# Fitting a helical minibinder to a DUF2087 surface

How does a small protein cover a hydrophobic surface while accommodating the charges scattered around it? That was the problem posed by our target, a DUF2087 domain-containing protein from Microbacteriaceae, whose helices present aromatic rings and leucines among glutamates and arginines. All the structures here came from modelling, and the effects on binding were predicted from those structures, not measured.

The target sequence: MANQWRRVVAALAHPDRRTVWAAAALEGSADLAESKRAKAAAALQDAGLLDADGNAVTAVFGELLESTPEVRRDGAERFIRNERIEQYPAKQPDRDELLGWVAAALPPERMSERELGIRLTVVVDDVVTLRRYLVDAGLVSRTPDGAIYQVVQCPAVSAASGTLEG

The starting minibinder, 74 residues with three helices: NPGEQDEEDKKLLVELVKQVIAVFKKAYRNRKKPGAVPQAMKDFRKLLAKARTSAQRRILVPLMHVALSFVMRN

Co-folded model of the target and the binder:
């Protein structure tokens, strides 16, 4: 039940926060309107991902690890080695859990099929199969023309995002 | 000693995050070259193999995605 990676994902769930953190990691400035940049920077500072000077903080990630010790469970995680899928589980609950694990690590942004495929190479060589599984499981939506993919957002996260953004 | 192993794991993760940022900087610098993203993916996979625990990898993967988004879109 370790959830420390979910805290990183939550902190970086908003596109402005991702942009500002990435720009800080490059020691540069984000190409955002000043009010959006300042709001995102303040939120990242509150989360400990930026320091007071706006520099990317790496030490905080060690502390995130400490707060949520890793505990392996039976099920889908036995089909994963070094964050790569060894095989797909035959039993649907295990497969759904594995697919959920994949989807939880994906950014919540809209992406092309090519971009999604590139990201899925972290966990598989056969991205076509995994992409189809994610769509069929309802974890990733796609437009009818296949131009846009996006991780399916839960209603509670969407409502909270509007509040956190505003 | 549990406390000592926990501290080693934290130090390793922090080092790997720094290396994710280094791969990101290299990929961004080379972003106009067609091989930059494929090379970054290879480098990221090597970094994930250096992690000792799945908890460490699950923290690293979102950062790698943030980096890739920035490289591919700028």
């Amino acid at each position: 039940m370790a959830n420390q990676w979910r805290r990183v994902v939550a902190a970086l769930a908003h596109p402005d926060r991702r942009t500002v953190w990435a720009a800080a990691a490059l020691e540069g400035s984000a190409d955002l309107a000043e009010s959006k940049r300042a709001k995102a920077a303040a939120a990242l500072q509150d989360a400990g991902l930026l320091d007071a000077d706006g520099n990317a903080v790496t030490a905080v990630f060690g502390e995130l690890l400490e707060s949520t010790p890793e505990v392996r469970r039976d099920g889908a995680e036995r089909f994963i080695r070094n964050e790569r899928i060894e095989q797909y589980p035959a039993k649907q609950p295990d497969r759904d859990e594995l697919l959920g694990w994949v989807a939880a690590a994906l950014p919540p942004e809209r992406m092309s099929e090519r971009e999604l495929g590139i990201r899925l190479t972290v966990v598989v060589d056969d991205v076509v199969t995994l992409r189809r599984y994610l769509v069929d499981a309802g974890l990733v939506s796609r437009t009818p023309d296949g131009a846009i993919y996006q991780v399916v957002q839960c209603p509670a996260v969407s409502a909270a995002s509007g509040t956190l953004e505003g | 000693n549990p406390g000592e192993q926990d501290e080693e794991d934290k130090k390793l993760l922090v080092e790997l995050v720094k290396q994710v940022i280094a791969v990101f900087k290299k990929a961004y610098r080379n972003r106009k070259k067609p091989g930059a993203v494929p090379q970054a993916m290879k480098d990221f996979r090597k970094l994930l193999a250096k992690a000792r625990t799945s908890a460490q990898r699950r923290i690293l993967v979102p950062l790698m995605h943030v980096a890739l988004s920035f490289v591919m879109r700028n």

Each round made one or more substitutions in the baseline, meaning the best binder up to that point.

## The approach to helix 3, and helix 2

We began with A55L, near the start of the binder's helix 3, where alanine rested against target E70. The substitution was predicted to weaken binding greatly, and it was dropped. The leucine reached target L65, while binder I59 lost its contact with that same residue. The larger side chain may have intruded on packing that its neighbour already supplied.

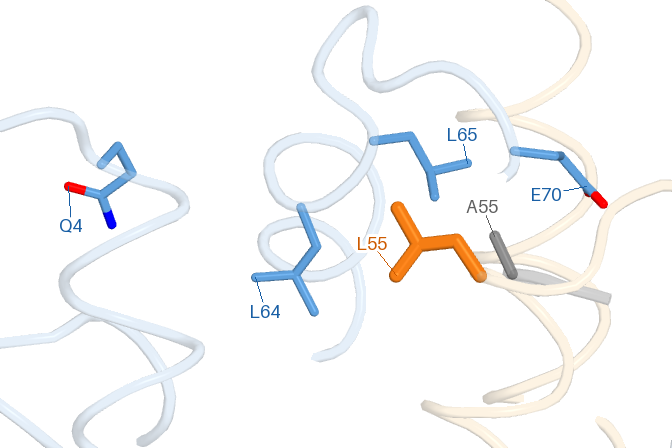
A55L near target Q4, L64, L65 and E70, with the old side chain in gray, the new one in orange and target residues in blue. In every panel, a dashed line is a polar contact in that particular model; the text goes by what most predictions agree on, which may be fewer bonds.

Round two made R57K on the same helix. The arginine had hydrogen-bonded to target N82 and lain against both N82 and E83. Expected affinity hardly moved, so arginine stayed. Lysine gave up N82 but formed a salt bridge with E83, plausibly an even trade between two positive side chains facing a polar loop.

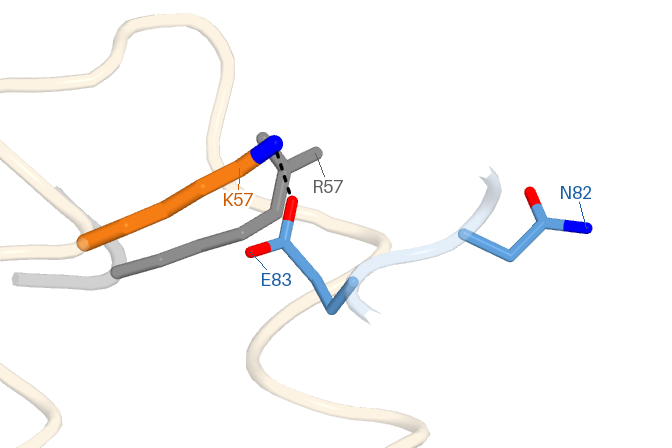
R57K beside target N82 and E83.

In the loop before helix 3, binder T53 formed a hydrogen bond with target E70, and round three tried T53N. The variant matched the baseline in silico and was not kept. Asparagine found no lasting partner on the target, which suggested that this hydrogen bond contributed little.

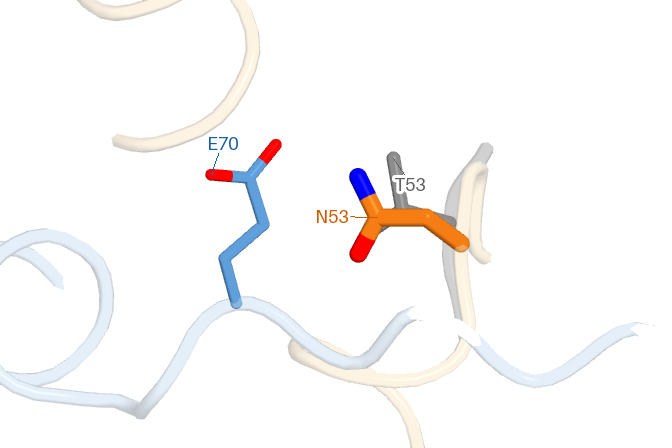
T53N with target E70.

Round four turned to helix 2 with M41R, replacing a methionine that leaned on target I118. This was expected to reduce affinity sharply, and methionine remained. The complex could no longer be modelled reliably, so there were no new contacts to interpret. One possible reason is that a charge facing isoleucine would lose water without gaining a partner.

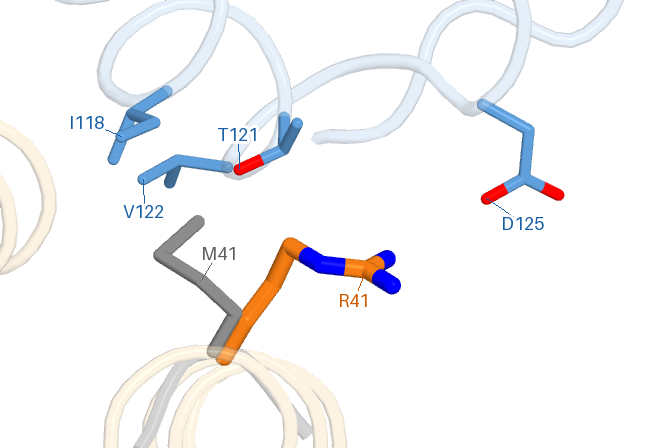
M41R with target I118, T121, V122 and D125.

## Helix 1 and the middle of helix 3

Round five introduced D6L, early in helix 1, where the aspartate had made no persistent contact with the target. It was predicted to strengthen binding and became part of the baseline. Leucine settled against target L65 and E66, and binder K10 also gained packing against E66. The substitution probably helped both by adding nonpolar contact and by removing a negative charge near a glutamate.

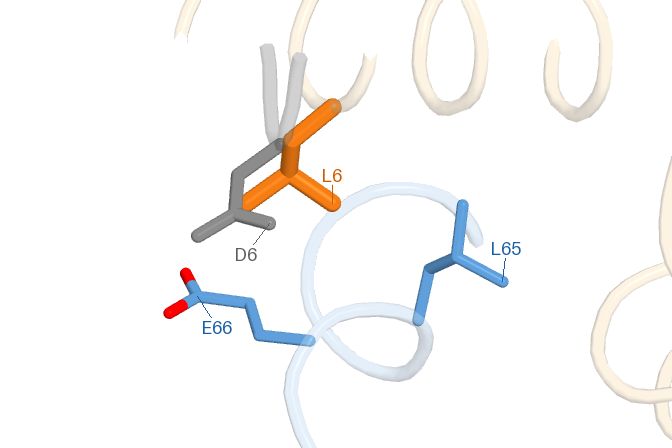
D6L alongside target L65 and E66.

Round six paired R58K with V61F in helix 3. In the baseline, R58 only grazed target W5, P69 and W101, and V61 lightly touched target A105 and V122. The pair underperformed badly in silico, and neither was retained. Lysine lay against target T68 and W101 and hydrogen-bonded to the backbone of P69, while phenylalanine met target W101, A105 and V123. These added contacts did not explain the loss, and neither substitution could be blamed individually.

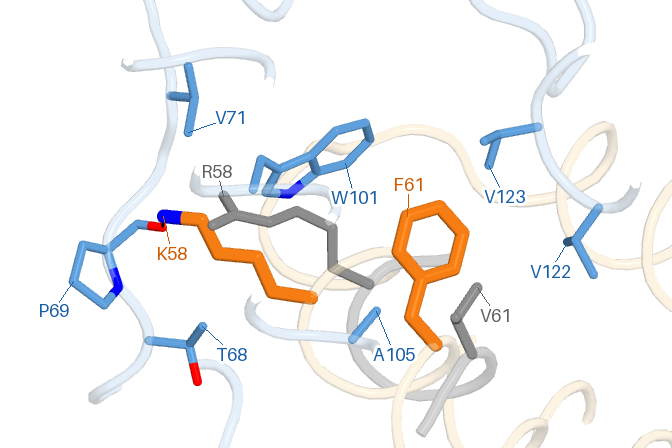
R58K and V61F among target T68, P69, W101, A105 and V123.

Back on helix 1, binder F24 covered target A22, A25 and L26, and round seven made F24E. Binding was predicted to weaken greatly, so the ring stayed. In the new pose, glutamate formed a salt bridge with target R18, while binder K10 lost its contacts with target L65 and E66. The new ion pair apparently could not repay the loss of an aromatic cover for that nonpolar patch.

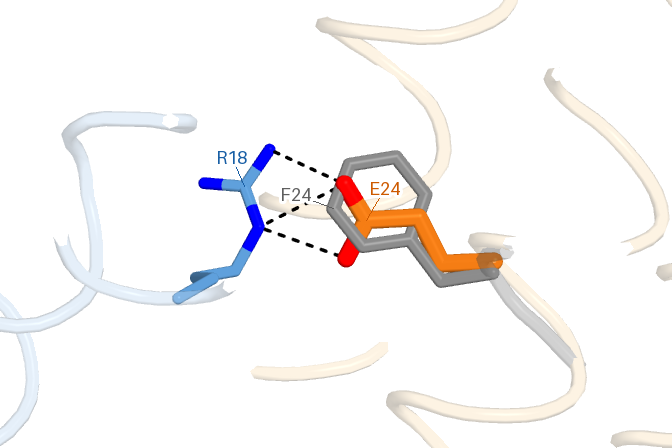
F24E with target R18, the old binder overlaid on the new pose.

## Helix 2 and the following loop

Round eight tested R45W on helix 2, where the arginine sat close to another positive charge, target R84. Predicted binding was essentially unchanged, and the baseline stood. Tryptophan merely brushed target R84 and V122. Farther away, binder Y28 shifted from target L26 to G28 and S29, binder K25 gained packing on target E27, and binder F24 lost target A22 and A25. Any relief of charge repulsion seems to have been small or offset.

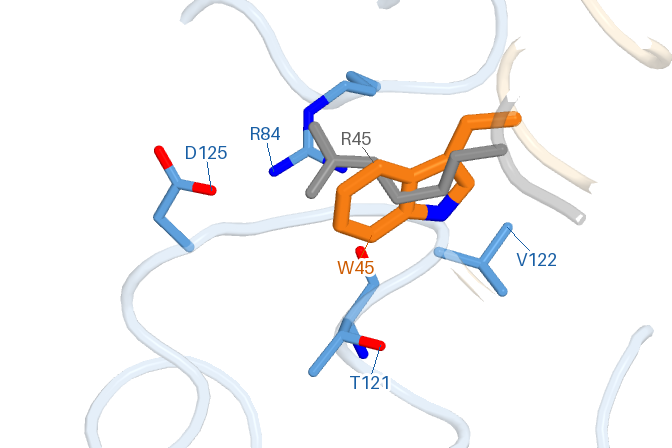
R45W near target R84, T121, V122 and D125.

Round nine revisited the loop with T53A, again replacing the threonine that hydrogen-bonded to target E70. This variant outperformed the baseline in silico, and T53A was carried forward with D6L. Alanine made no stable target contact, and helix 1 rearranged its contacts just as it had with R45W, where no benefit followed. The contacts therefore left the gain unexplained. Since asparagine had also lost the hydrogen bond, but without improvement, a local conformational preference for alanine was one possibility.

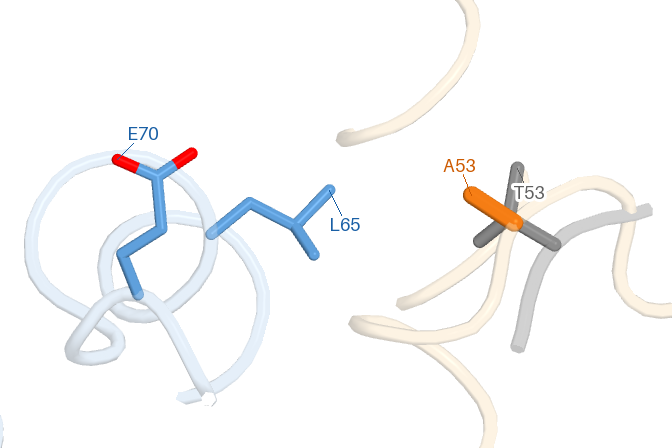
T53A beside target L65 and E70.

## The central face of helix 3

Round ten made P62L, replacing a proline within helix 3 that had no consistent target contact. Expected affinity stayed about level, and the baseline kept its proline. Leucine reached target W5, as did binder I59, but on helix 1, V14 lost target A59 and I21 lost target W21. Gains on one helix may have cancelled losses on the other.

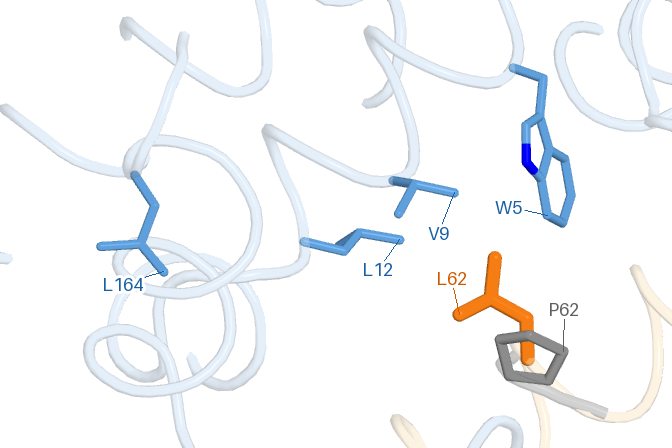
P62L with target W5, V9, L12 and L164.

Round eleven combined P62L with L63V, changing both that proline and the adjacent leucine, which sat against target W21 and F61. Together they were expected to enhance affinity, and both entered the baseline. Binder L62 now touched target W5 and L12, while V63 kept only target F61. Binder V66 picked up target W21, and binder R29 formed a salt bridge with target E27. Because P62L alone had been neutral, the smaller neighbour may have let the helix seat more comfortably. L63V was never tried alone, so whether it needed P62L remained open.

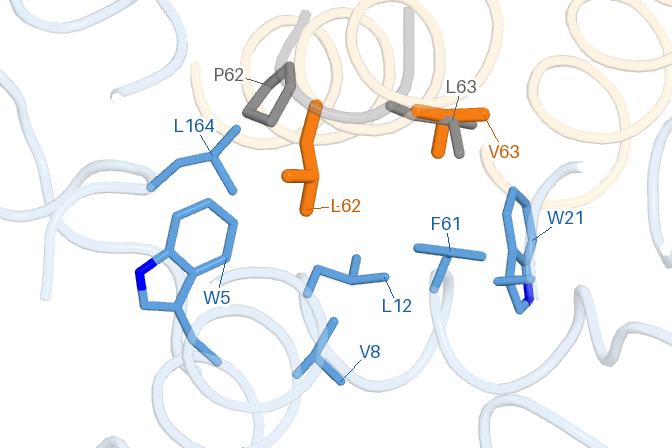
P62L and L63V among target W5, V8, L12, W21 and F61.

A helical turn farther along, binder V66 lay against target R18 and W21. Round twelve made V66Q, which performed on a par with the baseline in silico and was set aside. Glutamine kept W21 and reached target L12, while binder L62 lost L12 and binder I21 lost W21. The position seemed to tolerate a longer, neutral polar side chain by redistributing the packing.

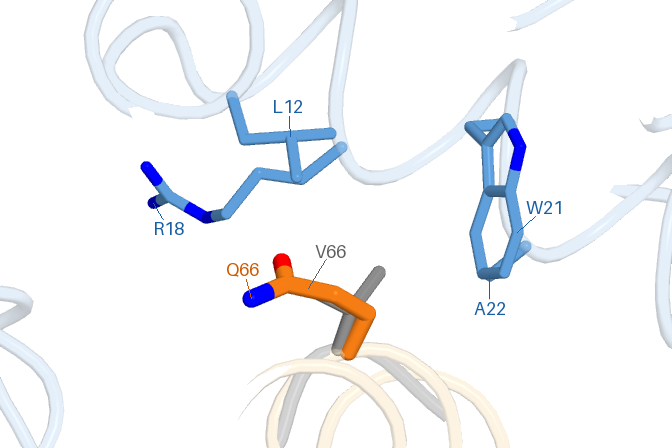
V66Q with target L12, R18, W21 and A22.

Round thirteen brought H65D. The histidine had nestled against target L106, P107 and R119, hydrogen-bonding to R119 and to the backbone of A105. The substitution was predicted to weaken binding, so histidine was retained. Aspartate formed salt bridges with target R18 and R119, but the histidine's packing disappeared, and binder S69 and R73 lost their polar links to target E109. Charge pairing was apparently a poor replacement for a ring that both fitted the surface and made hydrogen bonds.

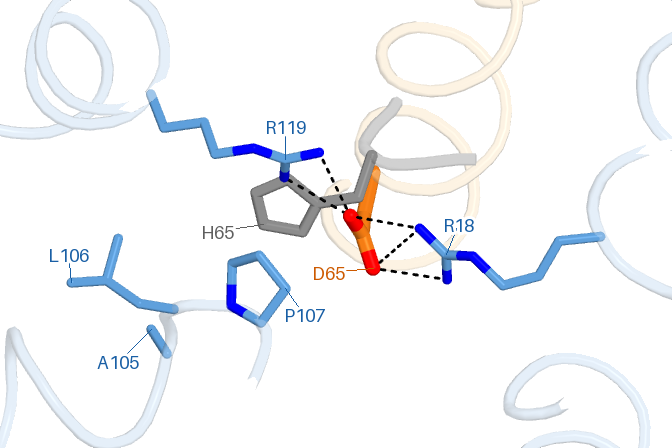
H65D among target R18, A105, L106, P107 and R119.

## The middle of helix 1 and the C-terminal part of helix 3

In round fourteen, L13R replaced a helix 1 leucine that by then only skimmed target F61, G62 and L65. The variant underperformed in silico and was discarded. Arginine hydrogen-bonded to the backbones of target F61 and L64 and paired with E66, but binder K10, R58 and I59 lost their contacts with target G62, T68 and L65, respectively. Accommodating a long, charged side chain probably cost more in nearby packing than its polar bonds returned.

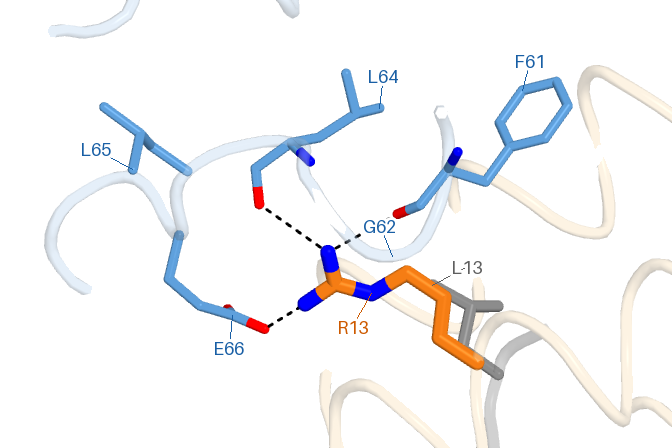
L13R near target F61, G62, L64, L65 and E66.

Round fifteen tried K18Q, where the helix 1 lysine rested on target T58. No appreciable change in affinity was expected, and lysine stayed. Glutamine preserved the contact and added a hydrogen bond to T58. That bond may simply have replaced one with water, leaving little net gain.

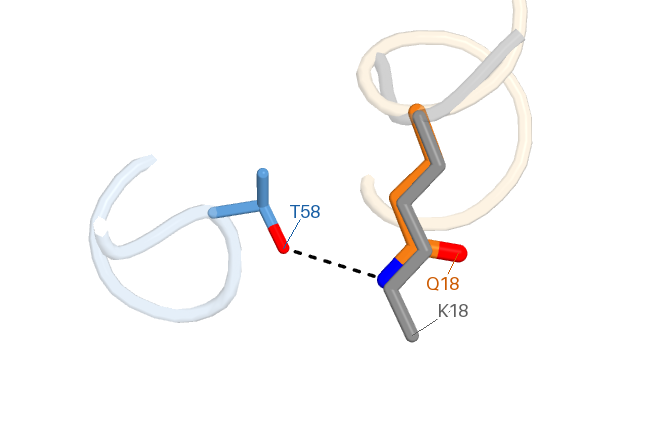
K18Q beside target T58.

Round sixteen made F70P, late in helix 3, where the ring spread across target T19, A22, A23, L26, G28 and S29. This was expected to reduce affinity severely, and the baseline held. Proline touched only target A22, while binder A67 lost target L26 and binder L62 lost target W5. Losing the broad aromatic surface was a likely cause, although proline, which lacks a backbone amide hydrogen, may also have distorted the helix.

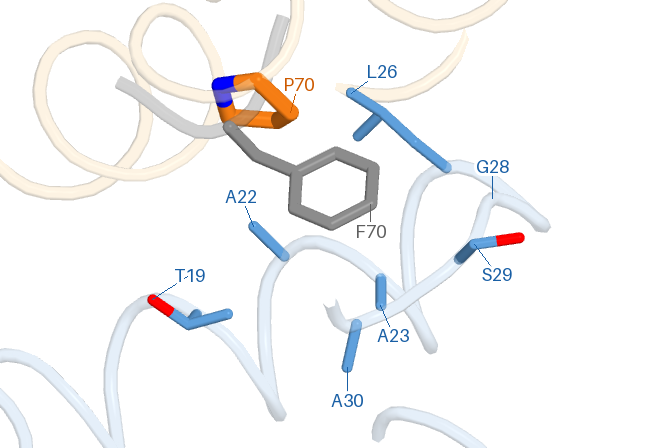
F70P with target T19, A22, A23, L26, G28 and S29.

## The interface as a whole

The best design of the series was the one from round eleven, carrying D6L, T53A, P62L and L63V. It far outperformed the starting binder in silico, and its interface was modelled with confidence.

Its sequence: NPGEQLEEDKKLLVELVKQVIAVFKKAYRNRKKPGAVPQAMKDFRKLLAKARASAQRRILVLVMHVALSFVMRN

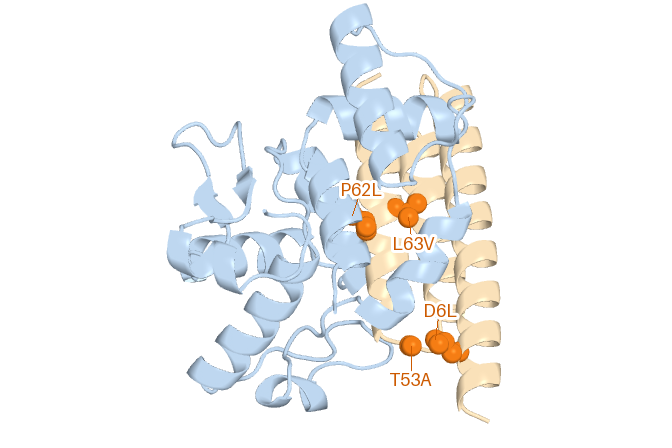
The whole final complex, with the target in pale blue, the binder in pale orange and side chains that differ from the start as orange spheres.

So what did this target want from a binder? The predictions favored aromatic rings at binder positions 24 and 70, over the nonpolar patch around target L26, and a hydrophobic side chain such as methionine at 41, facing target I118. They favored leucines at binder positions 6 and 13, near target L65 and E66, and the pairing of leucine at 62 with valine at 63, against target W5, L12 and F61. Alanine was preferred at binder positions 53 and 55, and histidine at 65, where it combined packing with hydrogen bonds around target R119. Binder positions 18, 45, 57 and 66 each tolerated the one alternative tried.

The predictions argued against putting charges at binder positions 13, 24 and 41, aspartate at 65, extra bulk at 55 or proline at 70, and against combining R58K with V61F. Across these variants, they favored well-fitted nonpolar contact over new salt bridges made at the expense of packing.